Editing a nanobody against ribosomal protein uL24

The target was large ribosomal subunit protein uL24 from unclassified Elusimicrobiota.

Target sequence: MLRLKKKDMVMVMAGKDKGKKGEIKEMHPETGKVVVMGVNIVSKHKRTTKEKPGGIHKLEAPIHISNVQLICPKCAKPVKIKVIPAPSGDKMRACRKCGEVIL

Starting nanobody, numbered sequentially rather than by an antibody scheme: QVQLVESGGGLVQAGGSLRLSCAASGYTFRILIRGWYRQAPGKERELVAGIVESVDKTYYADSVKGRFTISRDNAKNTVYLQMNSLKPEDTAVYYCAALPLSNMDNFYWGQGTQVTVSS

Modelled complex:
């Protein structure tokens, strides 16, 4: 089970964007990276297509999952999580600090 | 350390009702998951009902849906199982389980209480 999911709120813990908060937009498990809203913004040149003009476009580039930490919705702080079993046996994520289950 | 004490088991006629209680004691702590499981002779222990405290989400085995209700009383640190419309198939030892914040690796279990449903 991945410890982070699309739509999780995270904080950047290192690098040029340290301290920024954002929602996970994309998960890239094969490279161990995530795309976080408003984080690691880069400029890319895009070719003009029939539907979209070309030029310089800004977008969030992937960052390594080790550089972000989940923000517990109850604590409102970056926290460590623990994977625990639901009564059904399915796995759930819980905040190690307060026990809040993060869906 | 969590200590769980079940009560409320006994003999009841089919169609009848029982209410099981499970009081948790020991260290002051937050309980994340509370549940009831049962084991009939010759069968494996199975989920009956459970609750995930922080999101107030309940779980029920298909065989008991509509007949059994899990509930809790936070002030007494107690979880209940209201069992209605009991059937002989419900005969089993019923176990209380809890997963505390202080030890998220292992469920704690009560000693069990016998429920016997006669036809």
């Amino acid at each position: 089970m991945l410890r982070l999911k699309k739509k999780d709120m995270v904080m950047v813990m290192a690098g040029k964007d340290k301290g920024k908060k954002g929602e996970i937009k994309e998960m890239h498990p094969e490279t161990g990276k995530v795309v976080v809203m408003g984080v690691n913004i880069v400029s890319k040149h895009k070719r003009t297509t029939k539907e979209k003009p070309g030029g310089i476009h800004k977008l969030e580039a992937p960052i390594h999952i080790s550089n972000v930490q989940l923000i517990c919705p109850k604590c409102a702080k970056p926290v460590k999580i623990k994977v625990i079993p639901a009564p059904s046996g399915d796995k759930m994520r819980a905040c190690r600090k307060c026990g809040e289950v993060i869906l | 350390q969590v200590q769980l004490v079940e009560s409320g088991g006994g003999l009841v006629q089919a169609g009848g009702s029982l209410r099981l209680s499970c009081a948790a004691s020991g260290y002051t702590f937050r309980i994340l998951i509370r549940g009831w499981y049962r084991q009939a002779p010759g069968k494996e222990r199975e989920l009956v009902a459970g609750i995930v405290e922080s999101v107030d989400k309940t779980y029920y085995a298909d065989s008991v849906k509509g007949r059994f209700t899990i509930s809790r009383d936070n002030a007494k640190n107690t979880v209940y199982l209201q069992m209605n419309s009991l059937k002989p198939e419900d005969t089993a030892v019923y176990y209380c389980a809890a997963l505390p914040l202080s030890n998220m690796d292992n469920f704690y279990w009560g000693q069990g209480t016998q429920v016997t449903v006669s036809s």

Nothing here was measured; every structure and every effect on binding is a prediction.

Step 1 applied V55P/F107Y to the starting nanobody, the initial reference, and the result was predicted to bind better. In CDR2, Val55 had only grazed the target's Val101 and Leu103, whereas proline settled against them. In CDR3, Tyr107 kept phenylalanine's contact with target Pro85 and added a hydrogen bond to its backbone. Binder Ser54 also gained a hydrogen bond to target Glu100. Either edit could have helped, and both entered the reference.

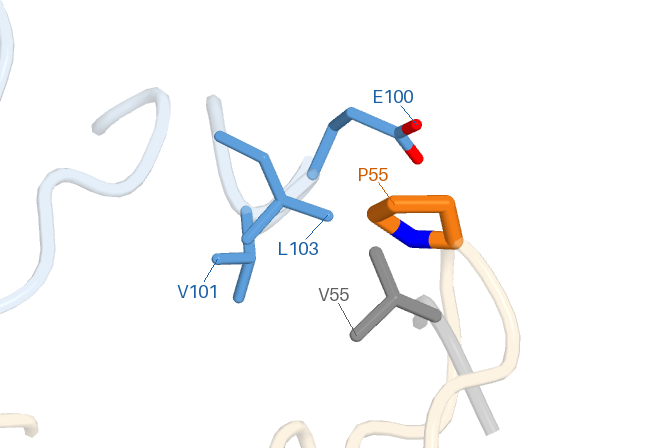
V55P beside target Glu100, Val101 and Leu103, with the old side chain gray, the new one orange and the target residues blue. Dashes in these pictures mark polar contacts in a single prediction; only those that persist from model to model count as bonds in the text.

Step 2, S54A/Y107Q, was predicted to bind far worse. Ala54 kept the backbone pairing with target Val101 but had no hydroxyl to offer Glu100. Gln107 lost hold of target Pro85, and the binder's Tyr37 lost its hydrogen bond to the backbone of target Pro87. Neither edit was kept.

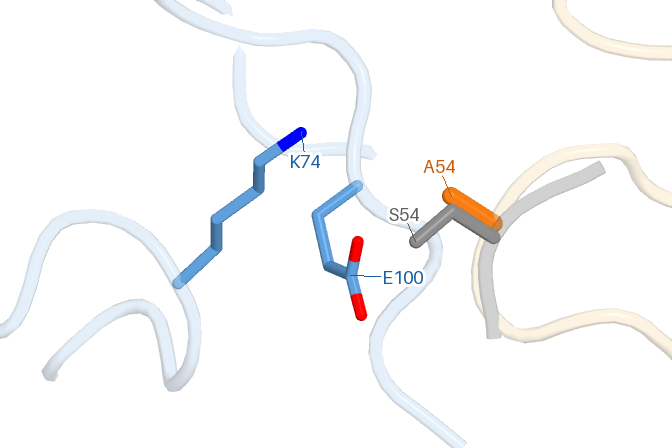
S54A with target Lys74 and Glu100.

In step 3, L101F/D105S gave better predicted binding and became the reference. Leu101 had touched target Cys98, while the larger phenylalanine spread across Arg96, Cys98 and Gly99. Ser105 replaced a salt bridge to target Lys82 with a hydrogen bond. Broader coverage of the target loop was a plausible source of the gain, although the edits were not separated.

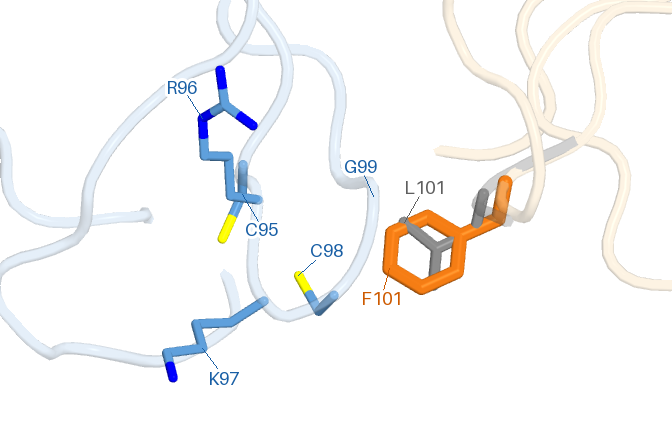
L101F with the target stretch from Cys95 to Gly99.

Step 4 introduced Y59A/M104L, which was predicted to bind worse and was dropped. Leu104 lay against the target's Lys82 and Ile84 as methionine had, but Ala59 lost tyrosine's contact with target Met92. Binder Val52 also left Met92, and Ser105 lost its hydrogen bond, so the cost may have been spread over several positions.

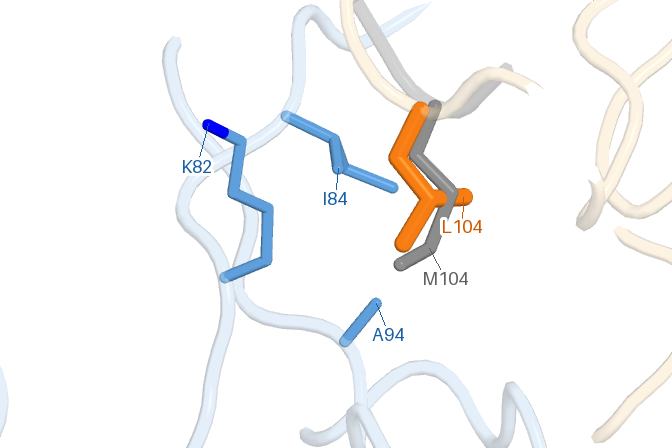
M104L with target Lys82, Ile84 and Ala94.

With V52G/L99T in step 5, predicted binding was far worse. Val52 had covered target Met92 and Val101, and Leu99 had rested on target Ile84 and Pro85. The variant could not be placed reliably on the target, so the loss of hydrophobic bulk was only a likely explanation. The reference stood.

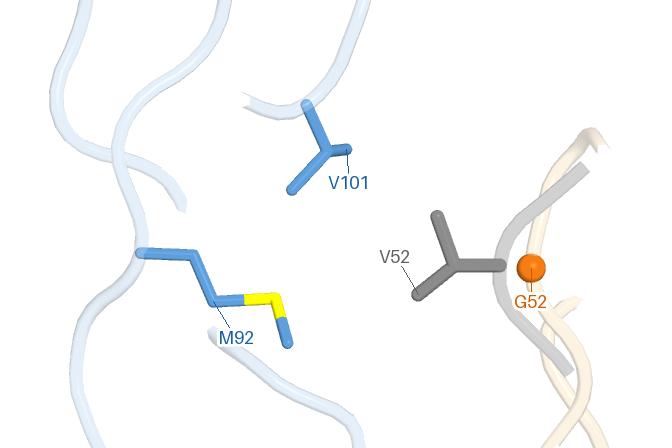
V52G laid onto the reference pose, with target Met92 and Val101.

Step 6 made R30K/R34M in CDR1, and this design was predicted to bind better. Arg30 had held its positive charge near the target's Lys74. Lysine avoided that close approach, kept the hydrogen bond to the backbone of target Cys98 and added contact with Gly99. The binder's Phe29 and Lys57 also came against target Cys98 and Leu103, respectively. Relief of repulsion may have helped. Position 34 made no lasting contact before or after, though an indirect effect remained possible. Both edits joined the reference.

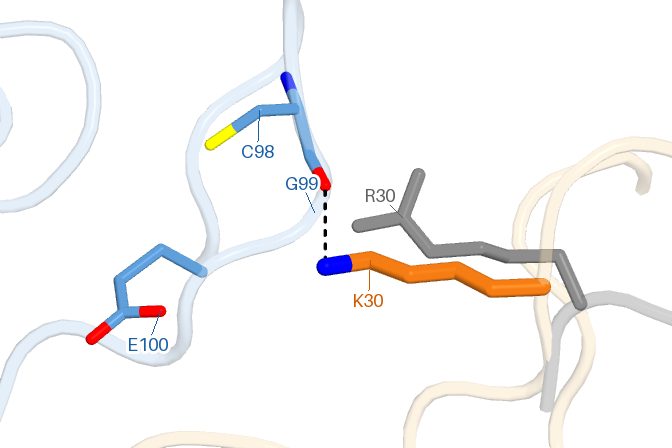
R30K with target Cys98, Gly99 and Glu100.

Step 7, K30R/S105D, was predicted to bind worse and was discarded. Asp105 restored the salt bridge to target Lys82, but Arg30 again sat near target Lys74, and binder Phe29 left target Cys98. This fitted the idea of charge repulsion, and the salt bridge evidently did not rescue the pair.

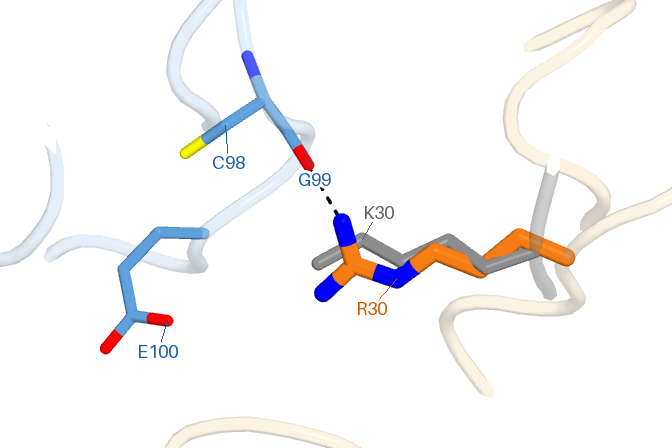
K30R with target Cys98, Gly99 and Glu100.

The edits in step 8 were M104W/Y107I, and predicted binding became far worse. Trp104 retained methionine's partners and also reached target Arg96. Ile107 still touched target Pro85 but lacked the hydrogen bond to its backbone, and binder Ser105 lost its bond to target Lys82. Extra bulk apparently could not make up for these polar interactions, and the reference was unchanged.

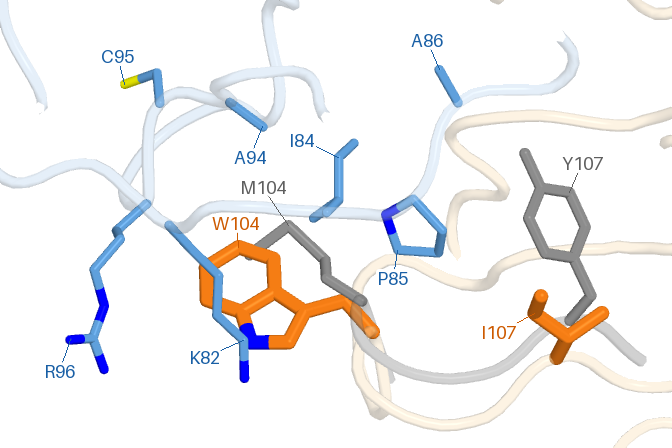
M104W/Y107I with target Lys82, Ile84, Pro85, Ala86 and Arg96 among the residues drawn.

Step 9 tried K30R/S54N, which was predicted to bind worse and was set aside. Arg30 brought back the like-charge approach to target Lys74. Asn54 preserved the backbone pairing with target Val101 but, although polar, made no hydrogen bond to Glu100. The length and geometry of serine may have mattered as much as its polarity.

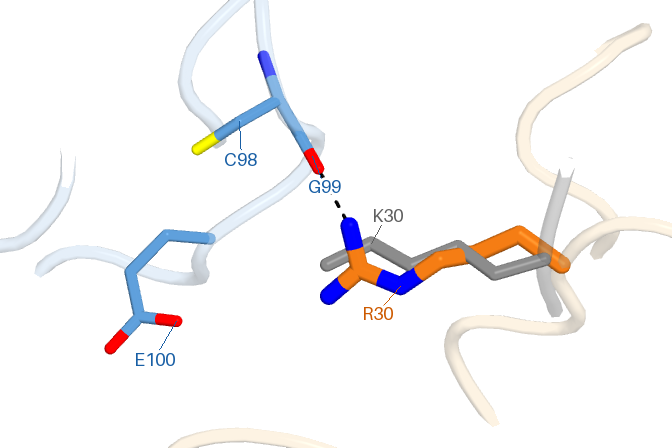
K30R beside the target's Cys98, Gly99 and Glu100.

For S54Y/S105L in step 10, the prediction was far worse binding. Tyr54 leaned on target Lys74 and Glu100, and Leu105 on target Lys82, but the hydrogen bonds from the serine side chains were gone. These charged target residues seemed better served by small hydroxyl partners than by bulky ones. Neither edit went forward.

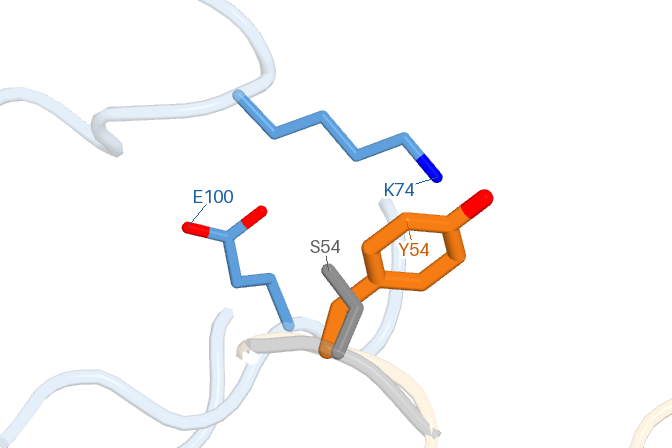
S54Y with target Lys74 and Glu100.

Step 11 brought F101P/Y107F, a variant predicted to bind far worse. In the reference, Phe101 covered the target loop from Arg96 to Gly99, but proline made no lasting contact, and the binder's Phe29 and Lys30 also let go of that loop. Phe107 stayed on target Pro85 without the hydrogen bond. The reference was retained.

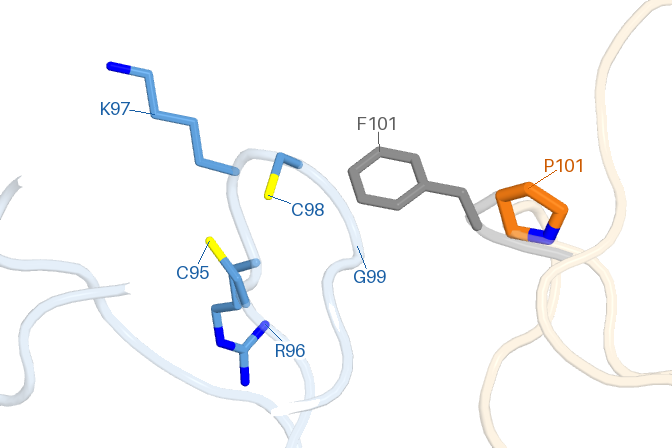
F101P with target residues Cys95 through Gly99.

In step 12, P55I/F101L led to worse predicted binding and was not kept. Ile55 touched target Val101 and Leu103 as proline had, while Leu101 reached only target Lys97 and Cys98. Reduced loop coverage was the more visible change, though losing proline's rigidity might also have counted.

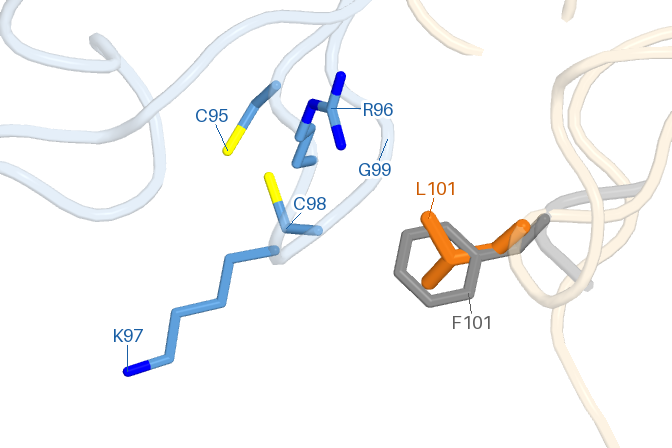
F101L with target residues Cys95 through Gly99.

Step 13, F101S/Y107R, was predicted to bind far worse and was rejected. Ser101 found no stable partner, and Arg107 merely brushed target Ala86 and Pro87 instead of holding Pro85. Removing both aromatic rings probably loosened CDR3 on separate patches of the target at once.

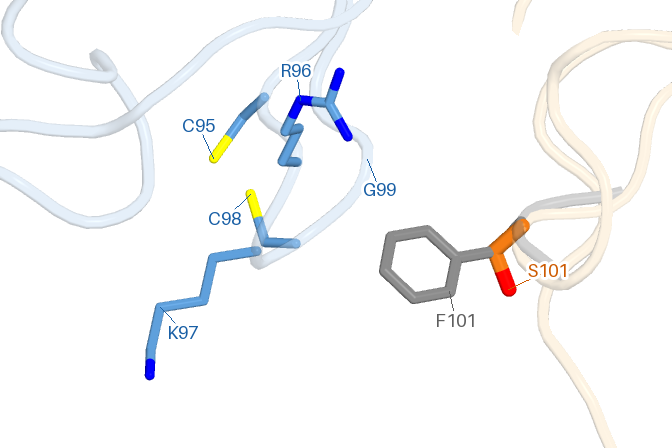
F101S with target residues Cys95 through Gly99.

Step 14 combined F101L/Y107F; the design was predicted to bind worse, and the reference stood. Leu101 touched only target Cys98, and Phe107 lacked the hydrogen bond to target Pro85. This variant differed from that of step 11 only at position 101, so its smaller setback favored leucine over proline, perhaps because leucine kept some hold on the loop.

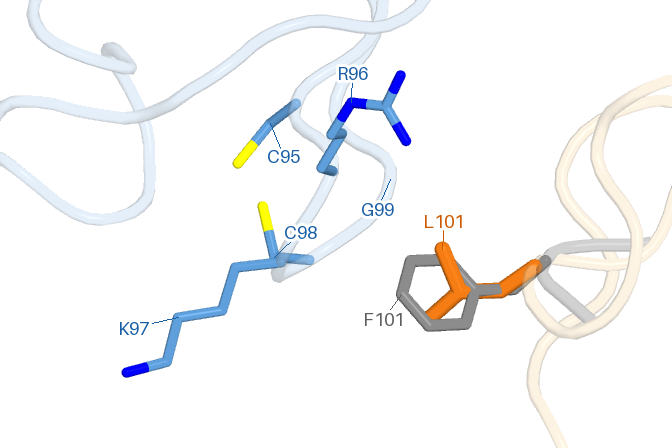
F101L beside the target stretch from Cys95 to Gly99.

After L32W/P55H in step 15, predicted binding was far worse, and both edits were dropped. Leu32 had lain against target Gly99, and Pro55 against target Val101 and Leu103. Larger rings may not have fitted these sites, but no trustworthy model of the complex emerged to show it.

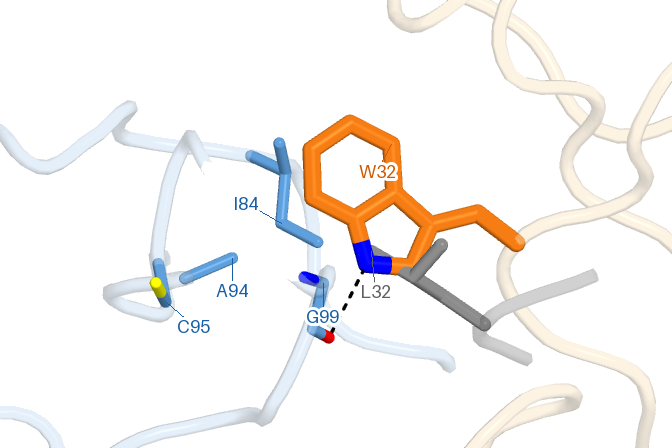
L32W with target Ile84, Ala94, Cys95 and Gly99.

Step 16, L32H/S54N, was predicted to bind far worse and was not adopted. Its placement on the target was too uncertain to reveal new contacts. Asn54 had still allowed a defined complex in step 9, which cast suspicion, without proof, on putting a polar histidine where leucine had met target Gly99.

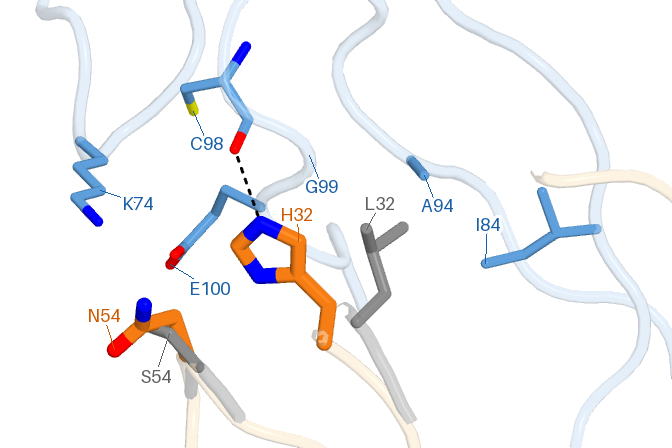
L32H/S54N with target Lys74, Ile84, Ala94, Cys98, Gly99 and Glu100.

The best design overall was the reference from step 6, carrying R30K/R34M/V55P/L101F/D105S/F107Y. It was predicted to bind far better than the starting nanobody, with a confidently modelled interface.

Final sequence: QVQLVESGGGLVQAGGSLRLSCAASGYTFKILIMGWYRQAPGKERELVAGIVESPDKTYYADSVKGRFTISRDNAKNTVYLQMNSLKPEDTAVYYCAALPFSNMSNYYWGQGTQVTVSS

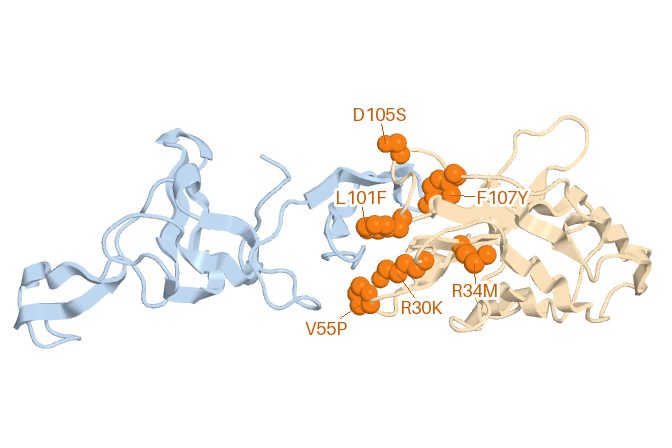
The whole final complex, with the target pale blue, the binder pale orange and the side chains that differ from the start as orange spheres.

The predictions favored a binder that combined close nonpolar contact with hydrogen bonds to the target's backbone, although the paired edits left most single-residue preferences as inferences. On the target loop from Arg96 to Gly99, they favored a broad aromatic ring at binder position 101, lysine at 30 and leucine at 32. Around target Ile84 and Pro85, they favored the binder's hydrophobic Leu99 and Met104, with Tyr107 supplying both a ring and a hydroxyl, while its Ile33, Tyr37, Leu47 and Tyr59 gathered around target Pro87. Compact nonpolar residues, Val52 and Pro55, suited the patch formed by target Val101 and Leu103. Small hydrogen-bonding serines at binder positions 54 and 105 suited target Glu100 and Lys82.

The predictions disfavored designs that placed arginine at binder position 30 near target Lys74, shrank the side chains at 52, 59, 99 or 101, or replaced Tyr107 or either of those serines. They also went against designs with bulky rings at 32, 54, 55 or 104, even where such a ring touched more of the target.